The target was an ArsR family transcriptional regulator from Hyphomicrobiales.

Target sequence: MSFASRLEEEARLVILRVLAEQPDLRVNSSMLRDELDALWGINRTRDWLHVQLGWLAEMGAITVQDVATVKIATLTARGLDHVERRIVLPGVKRPSPPEA

Starting antibody Fv, numbered sequentially along each chain: VH: EVQLVESGGGLVQPGGSLRLSCAASGFTFSDNYMNWVRQAPGKGLEWVGEIISNDKVTTTHYAESVKGRFTISRDDSKNSLYLQMNSLKTEDTAVYYCAREDFIKDEDDNYHGGMDPWGQGTTVTVSS VL: DIVMTQTPLSLSVTPGQPASISCKSSQSLVADAGYEFLNWVLQKPGQSPQRLIYEASKRASGVPDRFSGSGSGTDFTLKISRVEAEDVGVYYCMQTILFKTFGQGTKLEIK

Here is the predicted structure of the unmutated complex.
């Protein structure tokens, strides 16, 4: 697996985790991009991020609403279950096992 | 042991509505993903949709052929799954099965194990 | 959408002989972690469907070891080493990587 593919899988996990921490399970794409860059060291374009959101939406892990030039991502039950290690989603990095 | 029993099938005219039920027993219903699958006479299996619930959110997904007309719901206090079918068409004629989506734990991972069990099916006939 | 194509659509087999069913998907069913999102389902005459194989090659509980699944990516095969009369029915492959899609089914008959 290439470094680029591993980066996409890691970014997808981070997106789901950020959404899971929100009270309403949603965040806009500008804020997600800032979070990926600032706290996770993933500095990519907004268009690149929108591709990742599209992939996650196709897999049923999030829903996406278009608002002007940004997207609003909302976590689904399937996406949350991946974050909490209840299921494995294809193409998303697996979260580390919880401590005992 | 683990069992799913569908009911509510019958004869209905095009444009009509029908509600199917699926009663579950032998497992913790609230922890499980549930699916509806149908089979038209003499045809193969067609996925209809799914319902996924956890403590924080419930999400449904539907095959394109039924979006906007069918609604999947569940009542965990009654161990029951439902399929509300509206604006029925003759091509909706089928045996409707409920099925539990299984996830199999292998060491640290839970990966997809298919659908098990399946119910016995309930027949819906949409005819003038 | 992912298209699942089975061949043949019908098989007529003498008891004791092997059978082989091919399933092809329009997209890869293997994720980067090596998980295979392909299942085989059997529907015997007059019965509801039952799980046969999951993760392309793993037999469900109670499935005889004369059944074997193989393949990866887009090409998958179900083999029955020696067909028995109780094996009659329709065999479906099913992908679960992007919601669910079934193949057209392969009807197995005893000759």
């Amino acid at each position: 697996m290439s470094f680029a593919s591993r980066l996409e899988e890691e970014a997808r996990l981070v997106i789901l985790r950020v959404l899971a921490e929100q009270p309403d399970l949603r965040v806009n794409s500008s804020m997600l991009r800032d979070e990926l860059d600032a706290l996770w060291g993933i500095n990519r374009t907004r268009d690149w991020l929108h591709v990742q959101l599209g992939w996650l939406a196709e897999m049923g892990a999030i829903t996406v609403q278009d608002v002007a030039t940004v997207k609003i991502a909302t976590l689904t039950a399937r996406g949350l279950d991946h974050v909490e290690r209840r299921i494995v989603l294809p193409g998303v990095k697996r979260p580390s096992p919880p401590e005992a | 042991e683990v069992q799913l029993v569908e009911s509510g099938g019958g004869l209905v005219q095009p444009g009509g509505s029908l509600r199917l039920s699926c009663a579950a027993s032998g497992f913790t219903f609230s922890d499980n993903y549930m699916n509806w699958v149908r089979q038209a006479p003499g045809k193969g299996l067609e996925w209809v949709g799914e319902i996924i619930s956890n403590d924080k959110v419930t999400t449904t997904h539907y095959a394109e052929s039924v979006k906007g007309r069918f609604t999947i719901s569940r009542d965990d206090s009654k161990n029951s799954l439902y399929l509300q079918m509206n604006s029925l068409k003759t091509e909706d004629t089928a045996v409707y099965y409920c099925a539990r989506e299984d996830f199999i734990k292998d060491e640290d991972d839970n990966y997809h194990g298919g659908m098990d069990p399946w119910g016995q099916g309930t027949t819906v006939t949409v005819s003038s | 959408d992912i298209v699942m194509t089975q061949t043949p659509l019908s098989l007529s087999v003498t008891p004791g002989q092997p059978a082989s069913i091919s399933c092809k998907s329009s997209q890869s069913l293997v994720a980067d972690a090596g998980y295979e999102f392909l299942n085989w389902v059997l529907q015997k005459p007059g019965q509801s469907p039952q799980r046969l194989i999951y993760e392309a090659s793993k037999r469900a509980s109670g499935v005889p070891d004369r059944f074997s699944g193989s393949g990866s990516g887009t090409d998958f095969t179900l083999k029955i080493s020696r067909v028995e009369a109780e094996d009659v029915g329709v065999y479906y492959c099913m992908q679960t990587i992007l919601f669910k899609t079934f193949g057209q089914g392969t009807k197995l008959e005893i000759k």

All structures and binding effects described here were inferred by computation, not measured.

The first variant combined heavy K56Q and T59Y in CDR-H2 and was predicted to weaken binding greatly compared with the starting design. Heavy K56 had rested against target L80 and formed a salt bridge with target E84, while heavy T59 had touched target T76 and hydrogen-bonded to the backbone of A77. The variant could not be placed reliably, so its contacts were unknown. Glutamine removes the charge and tyrosine is much bulkier than threonine, and either might have been responsible.

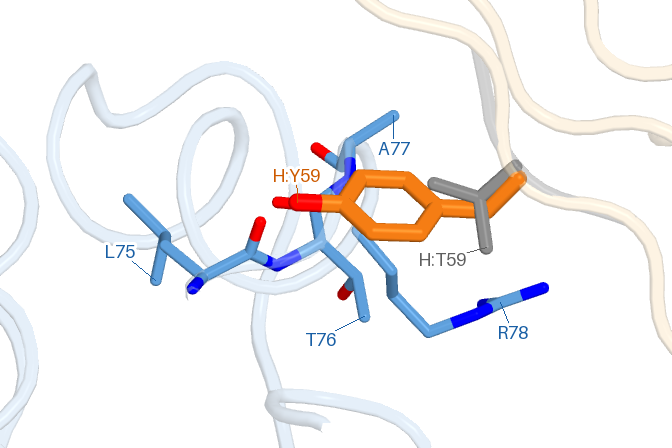
Heavy T59Y, overlaid on the earlier pose near target T76, A77 and R78, with the old side chain gray, the new one orange and target residues blue. Here and below, any dashes link polar atoms that lie close in one sampled model; some don't hold up in repeat predictions, and the text doesn't count them.

Heavy V57I in CDR-H2, paired with light D32F in CDR-L1, was predicted to destabilize the complex severely. Heavy V57 had sat against target L25 and A77, and light D32 against target M1 and the similarly charged E9. No dependable pose emerged. Removing that repulsion looked reasonable chemically, but added bulk at either position may have outweighed it.

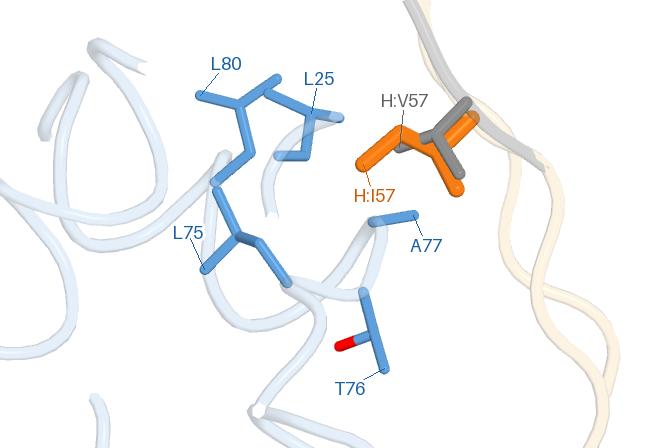
Heavy V57I beside target L25, T76, A77 and L80.

Next came heavy Y33K in CDR-H1, light Y35T in CDR-L1 and light F99I in CDR-L3, a set predicted to be very harmful. Heavy Y33 had contacted target R78, D81 and I87, with a hydrogen bond to D81, whereas both light residues had only grazed the target. The new binding mode was unresolved. One plausible problem was replacing an aromatic ring with a positive charge next to target R78.

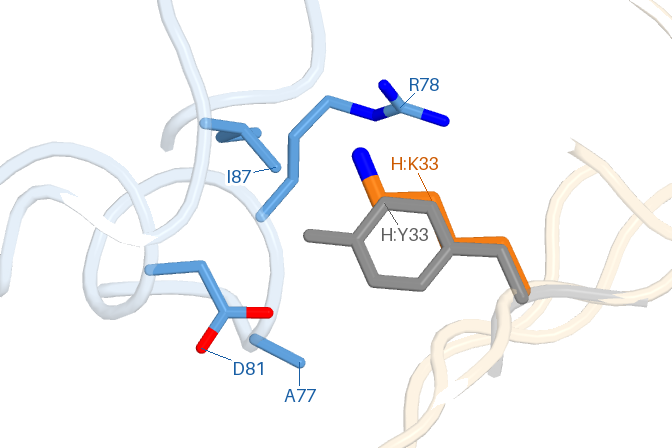
Heavy Y33K, overlaid on the earlier pose, with target R78, D81 and I87.

Heavy D109Y and N110Y in CDR-H3, together with light A33D in CDR-L1, were predicted to strengthen binding. Heavy D109 had formed salt bridges with target R85 and R94. Tyrosine gave those up but stayed against target V88 and R94, reached P97 and hydrogen-bonded to the backbone of P95, a sensible match for a proline-rich loop. Heavy Y110 lost the asparagine's side-chain hydrogen bonds but kept its backbone bond to target V88. Light D33 formed a salt bridge with target R94, which alanine had hardly reached, so that arginine still had an acidic partner.

Elsewhere, heavy H112 met target I87 and light F99 met target R78, while the losses included the salt bridge from heavy E101 to target R78. No single mutation could be credited, and all three were carried forward in what became the current lead.

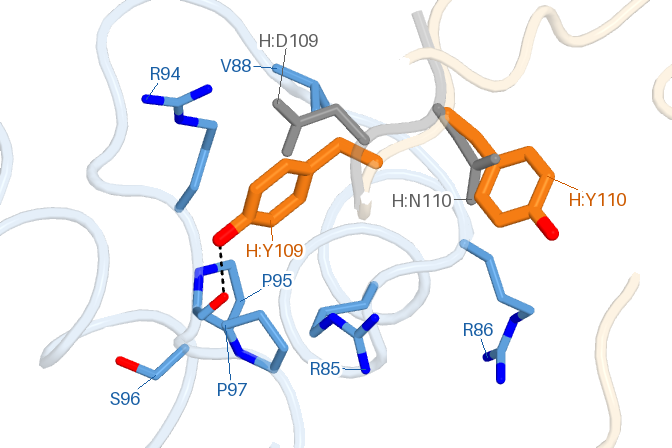
Heavy D109Y and N110Y along target R85, R86, V88, R94, P95 and P97.

A variant with heavy I52P in CDR-H2 and heavy Y111V in CDR-H3 was expected to be a much weaker binder than the current lead. Heavy I52 had leaned on target A77 and R78, and heavy Y111 on target V88. With no trustworthy pose, the cause was uncertain. Proline could have distorted the backbone, and valine may have been too short to replace the ring.

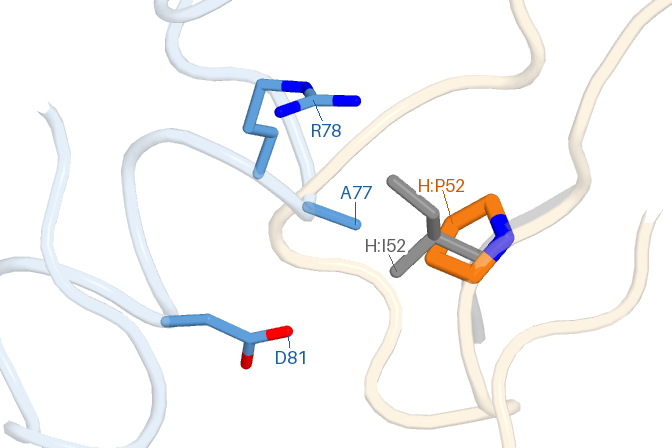
Heavy I52P, overlaid on the earlier pose, near target A77, R78 and D81.

Combining heavy I52F, V57I and Y109F was predicted to weaken binding sharply. The model did not settle on a placement, but phenylalanine lacks the hydroxyl that heavy Y109 had offered to the backbone of target P95. The other two mutations enlarged side chains already touching target A77, so crowding against that helix was another possibility.

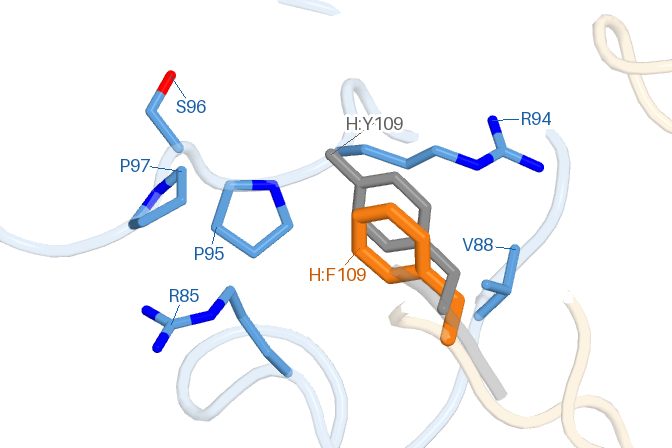
Heavy Y109F beside target V88, R94, P95 and P97.

Heavy E101H and Y109D in CDR-H3, with light D33S, were predicted to destabilize the complex substantially. Neither residue at heavy 101 made a lasting target contact. Aspartate at heavy 109 recovered the salt bridges to target R85 and R94 but lost the tyrosine's packing and its bond to P95. Light S33 touched target V88 and R94 without pairing charges, and heavy Y110 and Y111 lost their hold on target V88. The restored salt bridges apparently could not make up for a looser fit along this loop.

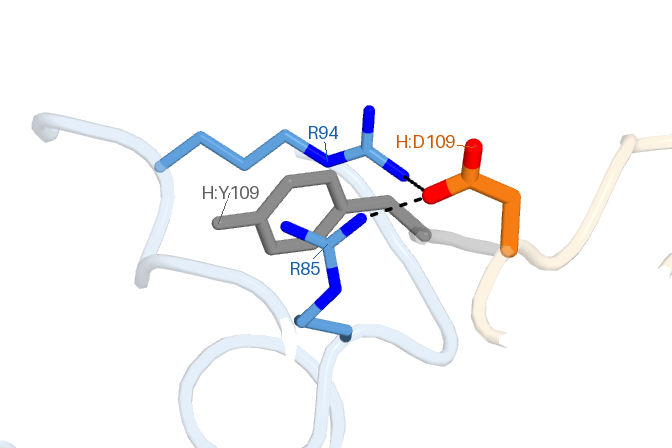
Heavy Y109D with target R85 and R94, the earlier binder overlaid on the new pose.

Two glycine mutations, heavy Y33G and D108G, were predicted to be highly harmful. Heavy Y33 had hydrogen-bonded to target D81, and heavy D108 in CDR-H3 had touched target P97 while bonding to R85 through its own backbone. No reliable complex was obtained. Losing both side chains and making the loops more flexible could each have contributed.

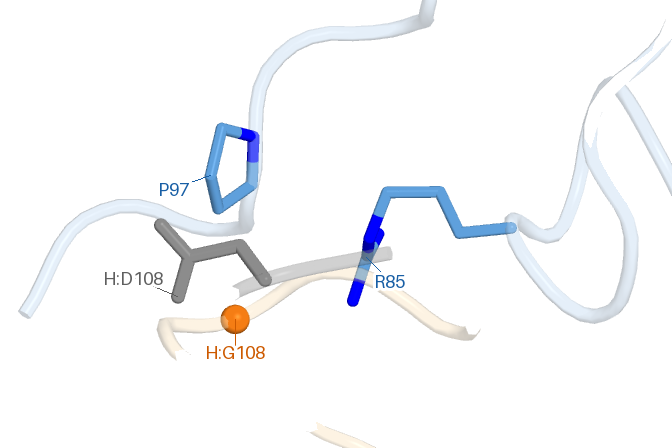
Heavy D108G near target R85 and P97.

With heavy I52A and the CDR-L1 mutation light E36T, the antibody was expected to be a stronger binder. Alanine only brushed target A77 and R78, where isoleucine had packed, but heavy Y33 now settled against target R78 and heavy N54 against target D81. The smaller residue may have let its neighbors approach the helix. Light D32 lost its contact with target M1. Light 36 had no persistent target contact before or after, so any contribution from it went unexplained. Both mutations joined the current lead.

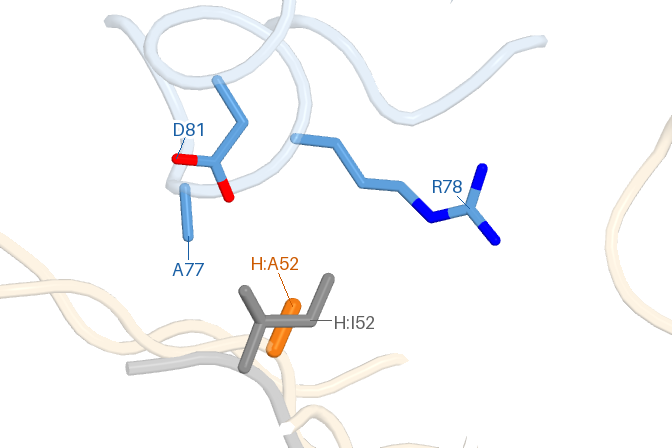
Heavy I52A beside target A77, R78 and D81.

Heavy A52I and Y109D, both returns to the starting residues, were predicted to weaken binding greatly. Isoleucine regained target A77 and R78, while the new packing by heavy Y33 and N54 disappeared, consistent with the idea that it obstructed them. Aspartate again paired with target R85 and R94 but gave up P95 and P97. The cost could not be divided between the two mutations.

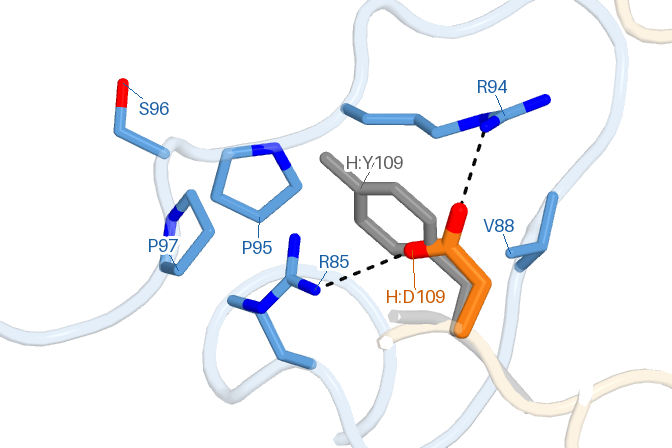
Heavy Y109D among target R85, V88, R94, P95 and P97.

For heavy Y33V with heavy N54E in CDR-H2, the prediction was a strongly destabilized complex. Both original residues had packed against target D81 and hydrogen-bonded to it. The variant's placement was uncertain, but valine cannot supply that side-chain bond, and glutamate would bring a negative charge toward the target's aspartate.

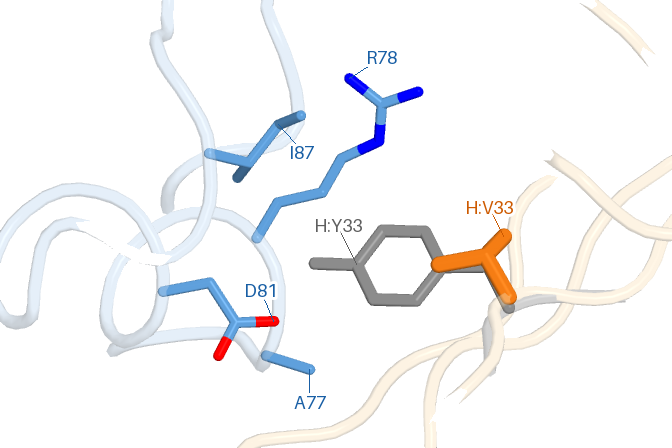
Heavy Y33V, overlaid on the earlier pose, with target R78, D81 and I87.

The variant carrying heavy Y33N, A52F and V57Y was expected to be a far weaker binder. It adopted a different pose, in which these residues left the helix around target A77 to D81. Heavy N33 hydrogen-bonded to target Q22, heavy F52 lay against target Q22, V27 and M31, and heavy Y57 skimmed target R17, E35 and W40. Two added rings and the missing tyrosine may have made the original site a poor fit.

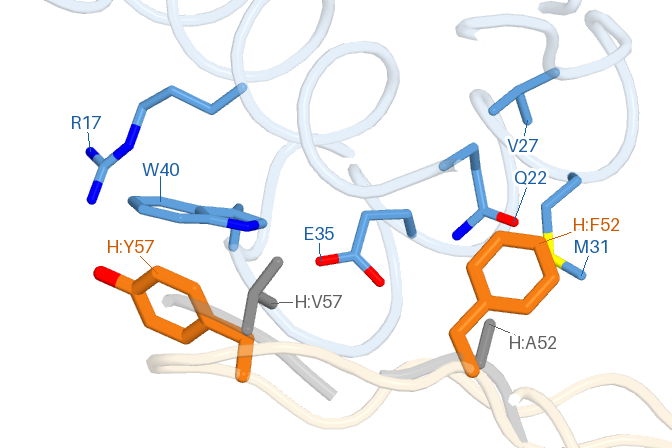
Heavy V57Y and A52F with target R17, Q22, V27, M31, E35 and W40, the earlier binder overlaid on the new pose.

Heavy K56W plus light F37L in CDR-L1 was predicted to be very harmful. Tryptophan preserved the contact with target L80 but removed a positive charge near E84. Leucine lost the contact that light F37 had made with target P90, perhaps because it lacks the reach and flat face of an aromatic ring. CDR-H3 also shifted its contacts: heavy D108 released target R85 and P97, while heavy Y109 and Y110 gained contacts with target R85 and R86, respectively.

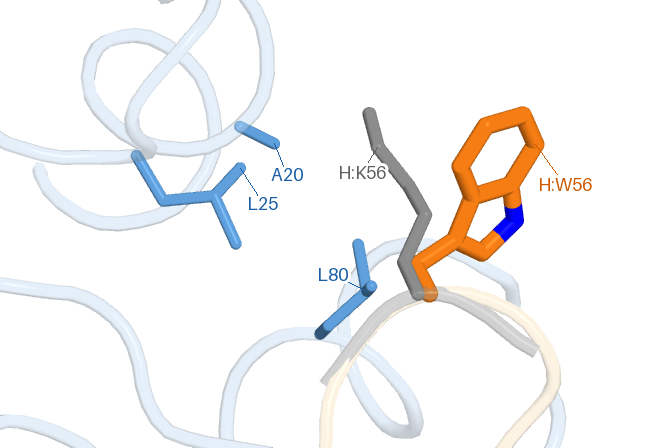
Heavy K56W near target A20, L25 and L80.

Heavy N54L, K56F and Y109W were together predicted to weaken binding. Leucine touched target L80, D81 and R86 but could not keep asparagine's hydrogen bond to D81, and phenylalanine lost lysine's contact with L80. Tryptophan spread across target H82, R85 to V88, R94 and P95, yet lacked tyrosine's bond to P95, and heavy D108 again lost its contacts. Broader hydrophobic coverage seemed not to repay the missing hydrogen bonds.

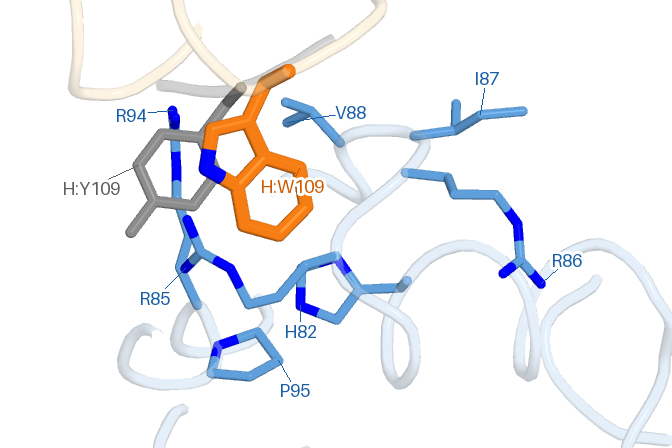
Heavy Y109W among target H82, R85, R86, I87, V88, R94 and P95.

Light D32S in CDR-L1 and light I97F in CDR-L3 were predicted to stabilize the complex. Serine replaced the like-charge encounter with target E9 by a hydrogen bond and also touched target M1. Light F97 stayed against target P90, as isoleucine had, and light A31 regained contact with that proline. Relief of repulsion and aromatic packing on proline were both plausible contributors, and both mutations were kept.

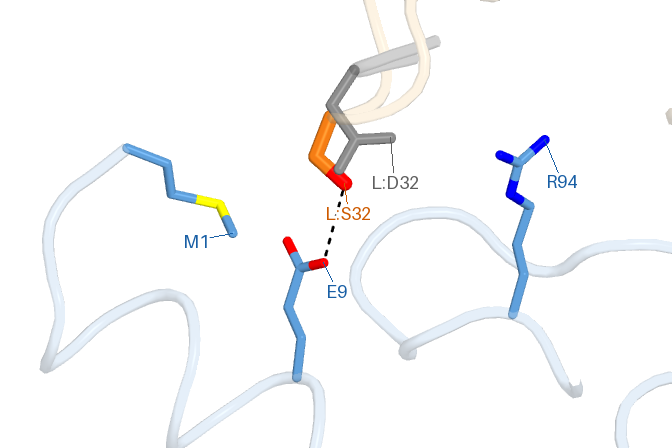
Light D32S with target M1, E9 and R94.

That variant was the best overall and was expected to be a much stronger binder than the starting antibody. It carried heavy I52A, D109Y and N110Y, with light D32S, A33D, E36T and I97F.

Final sequences: VH: EVQLVESGGGLVQPGGSLRLSCAASGFTFSDNYMNWVRQAPGKGLEWVGEIASNDKVTTTHYAESVKGRFTISRDDSKNSLYLQMNSLKTEDTAVYYCAREDFIKDEDYYYHGGMDPWGQGTTVTVSS VL: DIVMTQTPLSLSVTPGQPASISCKSSQSLVASDGYTFLNWVLQKPGQSPQRLIYEASKRASGVPDRFSGSGSGTDFTLKISRVEAEDVGVYYCMQTFLFKTFGQGTKLEIK

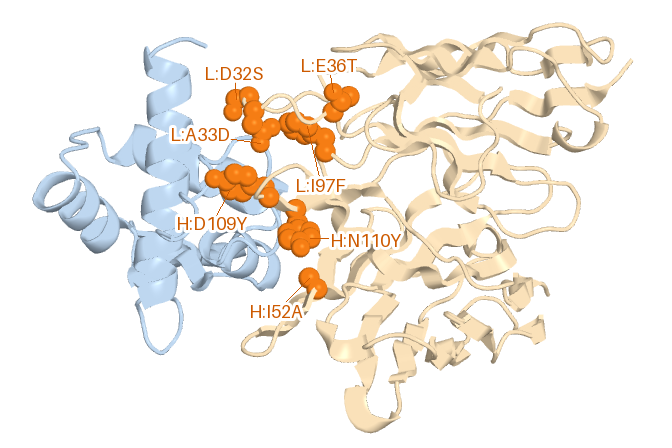
The whole final complex, with the target pale blue, the binder pale orange and side chains that differ from the start shown as orange spheres.

At the target helix spanning A77 to E84, the predictions favored specific polar partners: heavy Y33 and N54 hydrogen-bonding to target D81, heavy E50 pairing with target R78, and heavy K56 lying over target L80 to reach E84. They also favored compact neighbors, namely alanine at heavy 52, valine at 57 and threonine at 59.

Along the target loop from R85 to P97, they favored aromatic packing supported by hydrogen bonds. Heavy Y109 reached the backbone of target P95, heavy D108 and Y110 bonded through their own backbones, heavy F103, Y111 and H112 covered target I87 and V88, and light F37 and F97 met target P90. The preferred design also placed an acid at light 33 for target R94 and a small, neutral hydrogen-bonding residue at light 32 for target E9.

Because every variant changed several residues, these preferences remained inferences from combinations. Taken together, the predictions argued against replacing heavy Y33, adding bulk to CDR-H2, placing acids beside target E9 or D81, and trading the tyrosine at heavy 109 for salt bridges or a larger hydrophobic surface.